# Designing a minibinder against a ribbon-helix-helix protein

The target is a ribbon-helix-helix domain-containing protein from Alphaproteobacteria.

Target sequence: MMCRILTRREHDRFLKVTRSIRIAGHSTSIRLEAAFWETLDDMATVEGVPRARLIEQLHYEAVERHGVATSLASMLRTVCLLYQQEKIRAAPSTAEAGLIRN

Starting binder: GSSSSSSSSEELWERILLTIFFLIAVFGGDDDNDDAVDLFLEFKHAVEEGGLSPEDIERELYRKLSKKVGPSNREIFEDFMEFLEEALEELENN

Co-folded model of the target and the binder:
Amino acid sequence: MMCRILTRREHDRFLKVTRSIRIAGHSTSIRLEAAFWETLDDMATVEGVPRARLIEQLHYEAVERHGVATSLASMLRTVCLLYQQEKIRAAPSTAEAGLIRN
Amino acid sequence: GSSSSSSSSEELWERILLTIFFLIAVFGGDDDNDDAVDLFLEFKHAVEEGGLSPEDIERELYRKLSKKVGPSNREIFEDFMEFLEEALEELENN
């Protein structure tokens, strides 16, 4: 009798988690669902930088591009969504692209 | 990363589920967090029990989110919804 069981651990991934990040000399609190923090960690690993550094970089790029248009949390959620799209497209096409490029 | 690619279909499914949640959180952001989680869980349940086609999933998400999307985000939103439909169809075929 298995089914659509949401374990306590899986449920925790959707709970909001607040973390403090120093940006431009200010301590800034960012509240995101845990799954977004996990995604930011994965991005930071791929980029080879600490998560706090990645977030700071994303912040400055957003300010440079748009001025100050959206909240930091909103921007980070959008970046995480773009990252997941890229990962999904890359999984099957990374293999195909590797074959084609060669 | 993972030790092997023997779970690539499960990995794709997990990424699609996560993407659905992210879409709801990004484009439904005026809503309470509980509403986004509840909607996500309803989709997860429906897909796992085989009650929704890829078209049904995309249609319901579009219906829920489209009214909340402003003009500046319209193109990005439409691209993500088209992408999601394609990803769901790819999963169904595998």

All structures and effects here are computed, not measured, with each outcome resting on a model's assessment of the predicted interface.

## Binder helices 4 and 1 against the target's L81–R89 stretch

Q: What does F80N do to the starting binder?

A: It is predicted to be strongly deleterious. F80, on binder helix 4, rests against target L81, L82 and Q85. Asparagine keeps L81 and hydrogen-bonds to Q85 but loses L82, suggesting that a polar bond is poor compensation for covering two leucines.

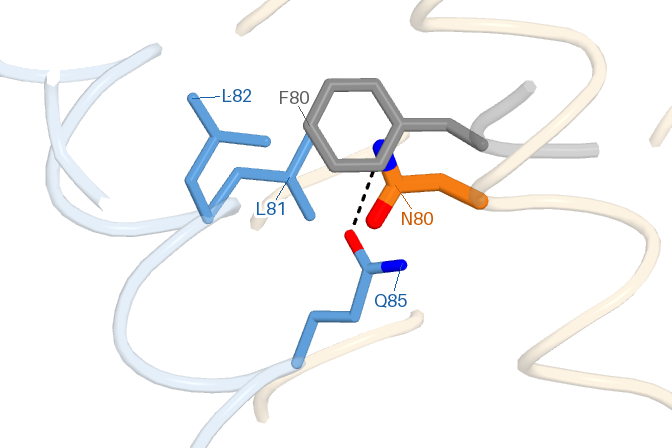
F80N beside target L81, L82 and Q85, with the old side chain gray, the new one orange and target residues blue. Throughout, dashed lines are the polar contacts of just the one model drawn; the text goes by what most predictions agree on, which may be fewer bonds.

Q: How does F22M+F83P fare?

A: The pair underperforms in silico. F22, on binder helix 1, fills a pocket lined by target A35, F36, T39, C80, L81 and Q84; methionine misses A35. On helix 4, proline keeps F83's contacts with target Q85 and R89 but loses I88, and the binder shifts. Proline may strain the helix, though this step cannot separate the two changes.

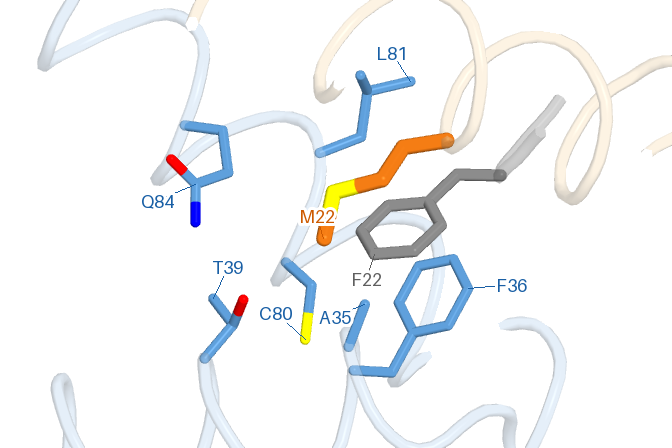
F22M among target A35, F36, T39, C80, L81 and Q84.

Q: What happens with F83D?

A: It is computed to be unfavorable. Aspartate hydrogen-bonds to target Q85 and forms a salt bridge with R89, but I88 slips out of its reach and the binder moves. The ring's nonpolar surface seems worth more than these bonds.

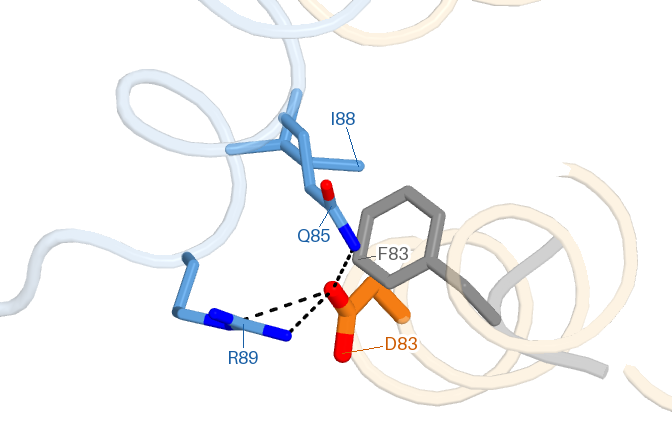
F83D with target Q85, I88 and R89.

Q: What is the effect of F80H?

A: It underperforms by a wide margin in silico. Histidine touches target L81 and Q85 and hydrogen-bonds to the L81 backbone, but L82 is lost and the binder repositions. A smaller, more polar ring apparently cannot replace phenylalanine.

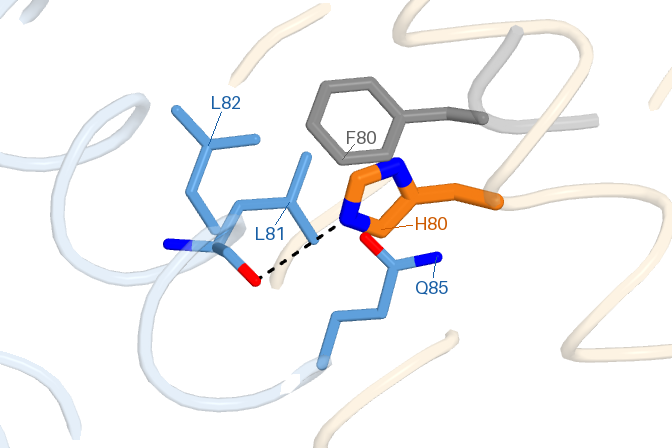
F80H with target L81, L82 and Q85.

Q: And F83E?

A: The change is predicted to be strongly deleterious. Glutamate pairs with target R89 but gives up both Q85 and I88, probably leaving too little of this patch covered.

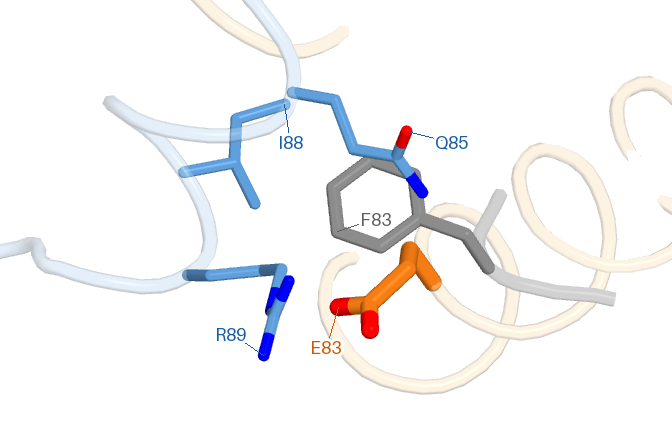
F83E near target Q85, I88 and R89.

Q: How does F80D compare with the starting binder?

A: It is computed to be highly unfavorable, and no reliable binding arrangement emerges. Burying a charge against target L81 and L82 would plausibly be costly. The starting binder remains the current lead.

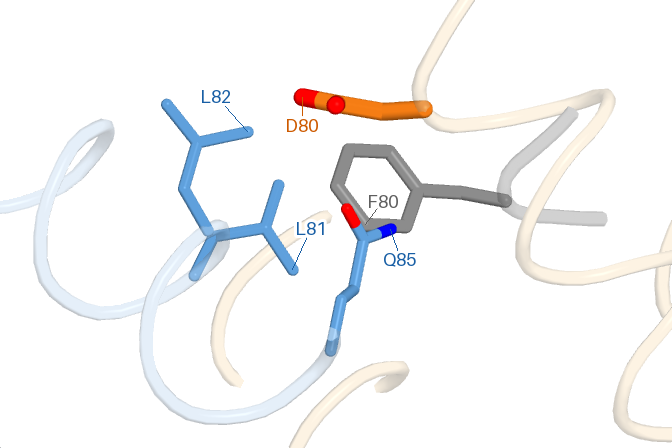
F80D and target L81, L82 and Q85.

## Helix 1 and its neighbors in the central interface

Q: What does T19V do?

A: It outperforms the starting binder in silico. T19, on binder helix 1, only grazes target L81, Q84 and I88. Valine settles against Q84 as the binder adjusts its position. Swapping a hydroxyl for a methyl keeps the shape and likely suits these partly nonpolar surroundings. This variant becomes the current lead.

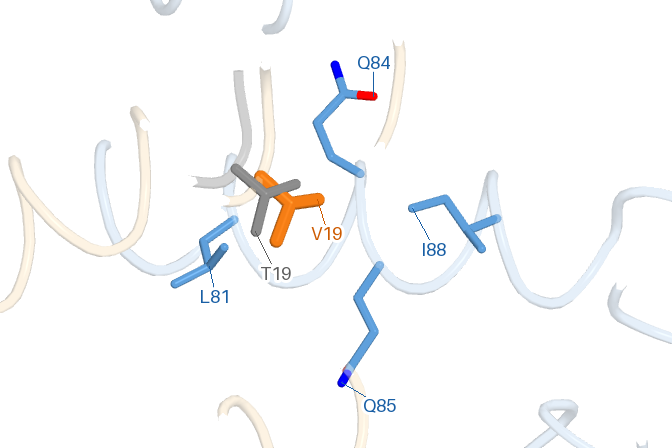
T19V with target L81, Q84, Q85 and I88.

Q: How does the current lead respond to F22Y+V37Y?

A: The combination is predicted to be strongly deleterious, leaving no trustworthy model of the complex. One change adds a hydroxyl in the F22 pocket; the other adds bulk on binder helix 2, where V37 meets target F14. Either could be responsible.

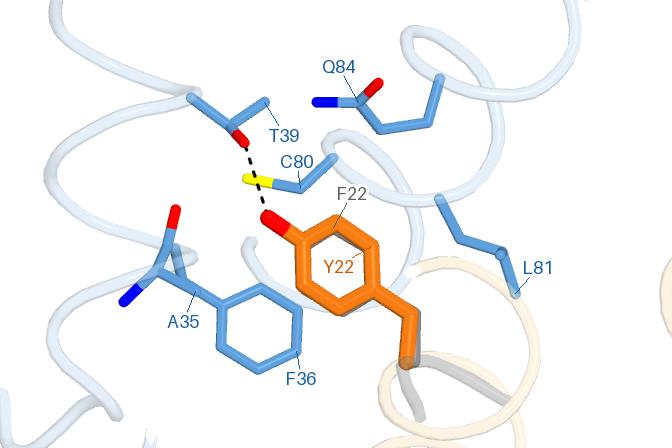
F22Y with target A35, F36, T39, C80, L81 and Q84.

Q: What about L18V+A25W?

A: These helix 1 changes are computed to be unfavorable together. Valine keeps L18's contact with target Q84. Where A25 touches only target F36, tryptophan also reaches F14 and hydrogen-bonds to E33, while binder F21 trades E33 for A35. Crowding is possible, but the contacts do not clearly explain the decline.

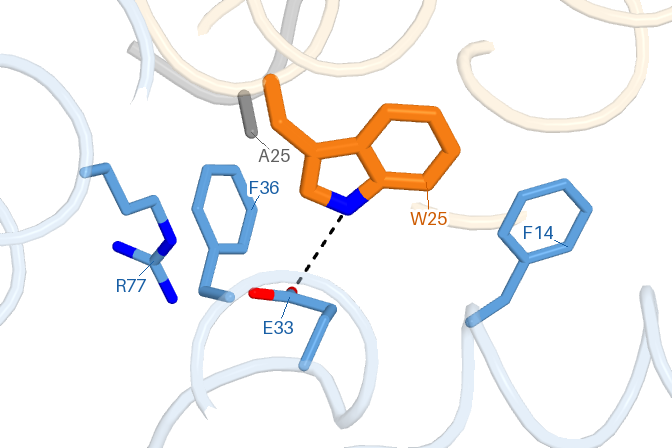
A25W with target F14, E33, F36 and R77.

Q: What does F80D do with V19 in place?

A: It again underperforms severely in silico, with no dependable placement of the binder. V19 does not offset exchanging the ring on target L81, L82 and Q85 for a charge.

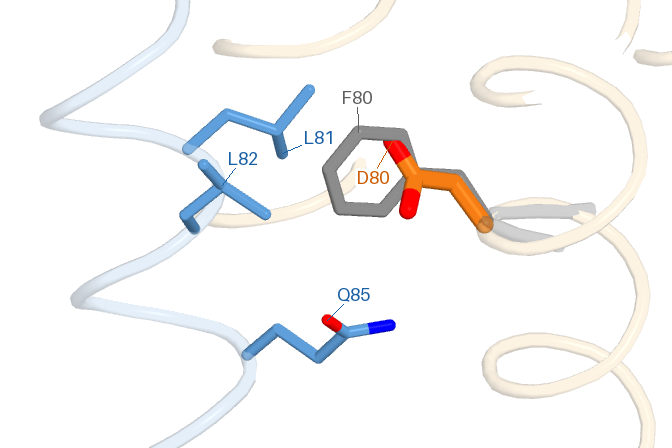
F80D laid onto the earlier design's pose, with target L81, L82 and Q85.

Q: How does F22M fare alone?

A: It is predicted to be neutral and is not carried forward. Methionine loses target A35 but retains the rest of the pocket, presumably because it is long, flexible and nonpolar. This points toward F83P as the problem in the earlier pair, although that step lacked V19.

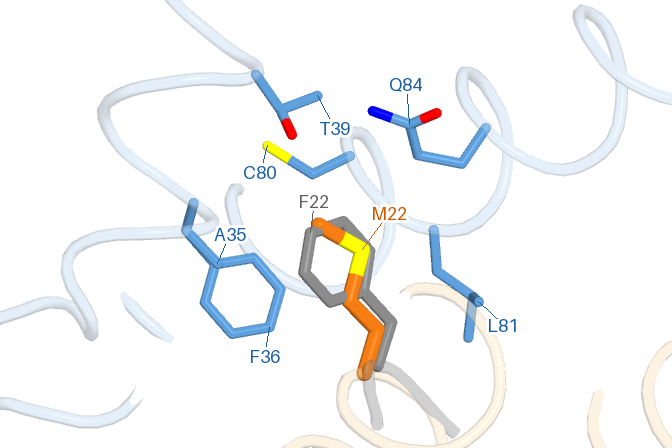
F22M beside target A35, F36, T39, C80, L81 and Q84.

Q: What does F83D do to the current lead?

A: It is computed to be unfavorable here too. Aspartate retains only a salt bridge to target R89, losing Q85 and I88. Binder V19 and the F80 backbone pick up contacts with Q85, apparently without making up the difference.

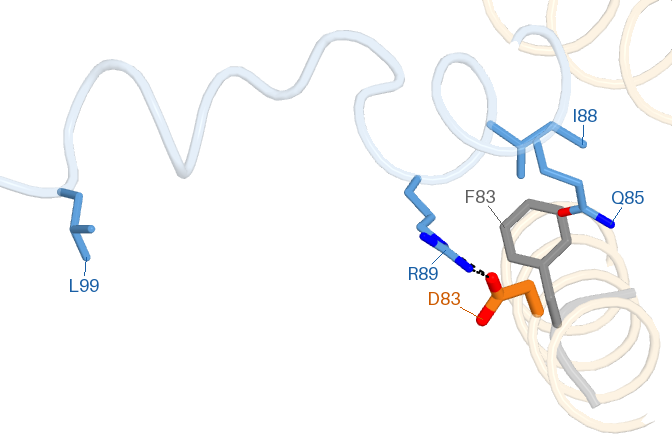
F83D with target Q85, I88, R89 and L99.

Q: What is the result of F22A+V26L?

A: This step is predicted to be strongly deleterious. Alanine reaches only target F36 and L81 in the pocket. A turn along helix 1, leucine keeps V26's contact with target R77 but swaps L81 for T78, and the binder shifts. An underfilled pocket is a likely cause, though neither change is tested alone.

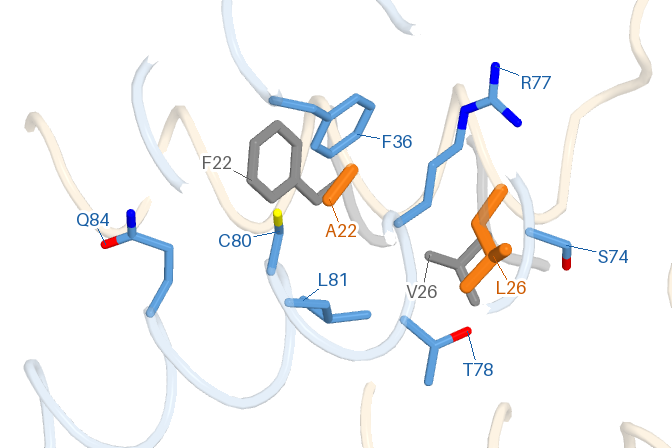
F22A+V26L with target F36, S74, R77, T78, C80, L81 and Q84.

Q: How does F80Q+A87P turn out?

A: It underperforms in silico. Glutamine, like asparagine, touches target L81 and hydrogen-bonds to Q85 but loses L82. Proline meets target I88, where A87 has no lasting contact. The binder moves, and its F40 leaves target F14 for L6. Lost nonpolar cover and a disturbed helix 4 could both contribute.

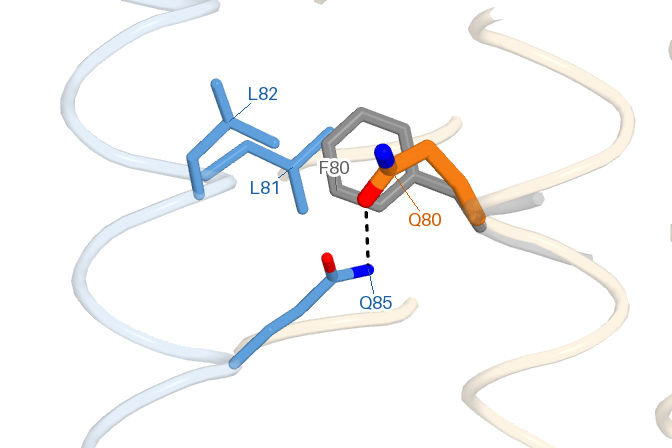
F80Q with target L81, L82 and Q85.

Q: What happens with F22I?

A: It is computed to be highly unfavorable, and the model finds no convincing arrangement. Since methionine is tolerated, being nonpolar is evidently not enough. Isoleucine is shorter and branches near the backbone, which may fit this pocket poorly.

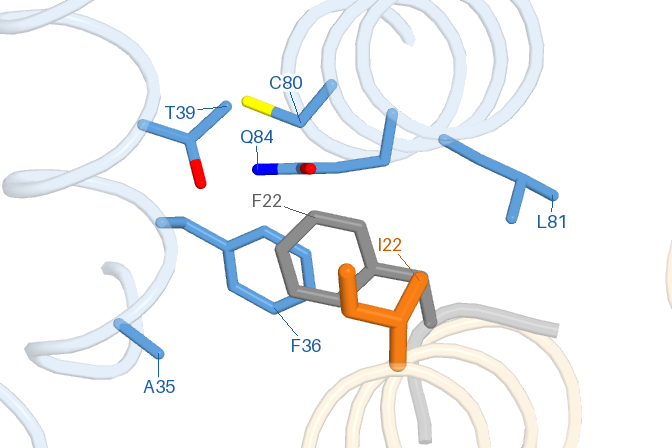
F22I and target A35, F36, T39, C80, L81 and Q84.

## The margins of helices 1, 4 and 2

Q: What is the effect of I16Y?

A: It falls far short of the current lead in silico. I16, on binder helix 1, only brushes target I88, whereas tyrosine sits against it. That added contact does not explain the loss; the larger ring might disturb the binder's own packing.

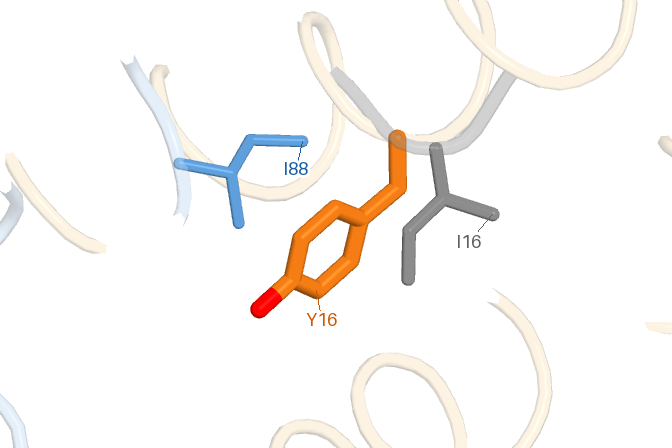
I16Y next to target I88.

Q: And E86D?

A: It is predicted to be neutral and is not kept. Neither side chain makes lasting contact with the target from this helix 4 position, and the charge stays the same.

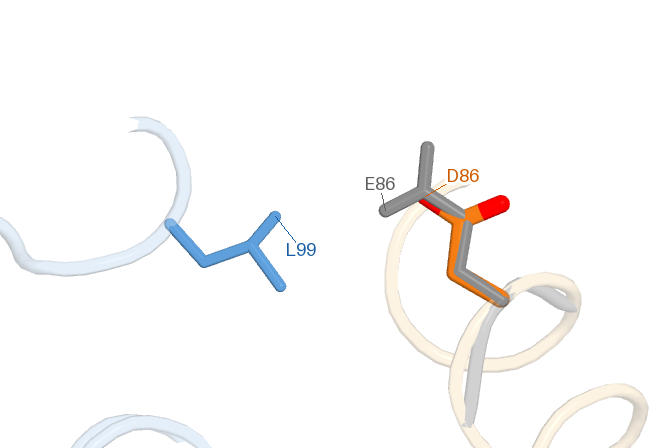
E86D with target L99.

Q: How does F40W+E48R fare?

A: The pair performs about the same in silico, so the current lead stands. On binder helix 2, tryptophan preserves F40's contact with target F14 and adds E10, suggesting room for a larger ring. Position 48 stays clear of the target with either charge.

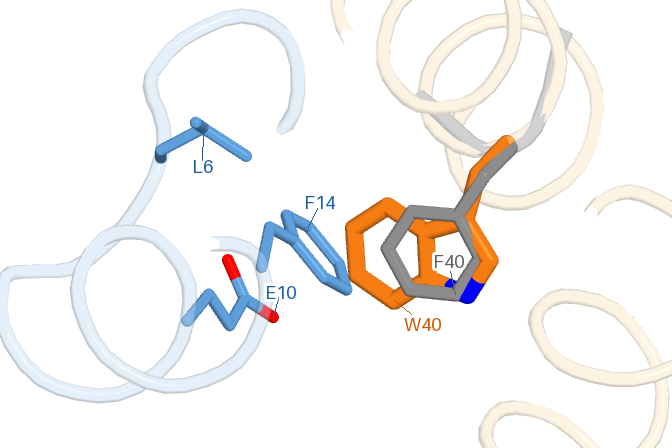
F40W with target L6, E10 and F14.

Q: What does V37A+L41F do?

A: It is predicted to be beneficial and becomes the current lead. On binder helix 2, alanine largely withdraws from V37's contact with target F14, while phenylalanine meets H11 and F14 in place of L41's partner, L6. Target K16 also gains a backbone hydrogen bond with binder N33 and a salt bridge with binder D34. The smaller residue may make room for the ring, but neither change can be credited alone.

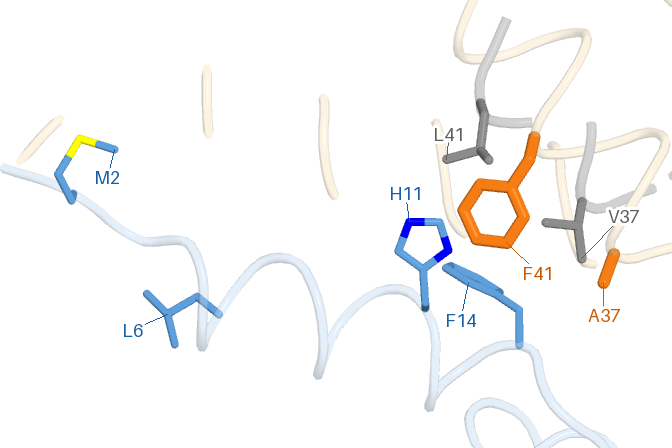
V37A+L41F with target M2, L6, H11 and F14.

## The whole interface

The best design overall carries T19V+V37A+L41F. It outperforms the starting binder in silico, and its interface is predicted with confidence.

Final binder: GSSSSSSSSEELWERILLVIFFLIAVFGGDDDNDDAADLFFEFKHAVEEGGLSPEDIERELYRKLSKKVGPSNREIFEDFMEFLEEALEELENN

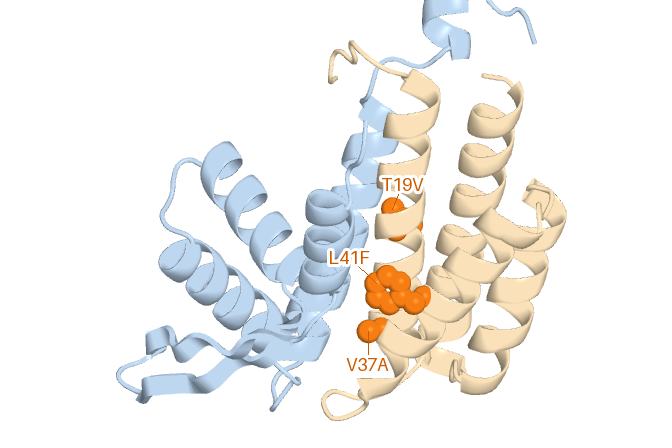
The final complex, with the target pale blue, the binder pale orange and side chains that differ from the start as orange spheres.

The predictions favor a largely nonpolar center. Binder position 22 needs phenylalanine, or the tolerated methionine, in the pocket between target F36 and L81. Binder F80 covers target L81 and L82, and F83 spans Q85, I88 and R89; every replacement tried at these two positions leaves a worse design. Valine is preferred to threonine at binder position 19, beside target Q84.

Around target F14, the predictions favor an aromatic cluster of binder F21, F40 and F41, with a small residue at 37. At the polar edge, the model pairs binder D31 with target R77 and binder D34 with K16 and R31, though neither aspartate is tested by a change.

The predictions argue against polar or charged residues at binder positions 80 and 83, even when they form new bonds, and against isoleucine at 22 or tyrosine at 16. Prolines in helix 4 and alanine or tyrosine at 22 are also suspect, although each appears only alongside another change.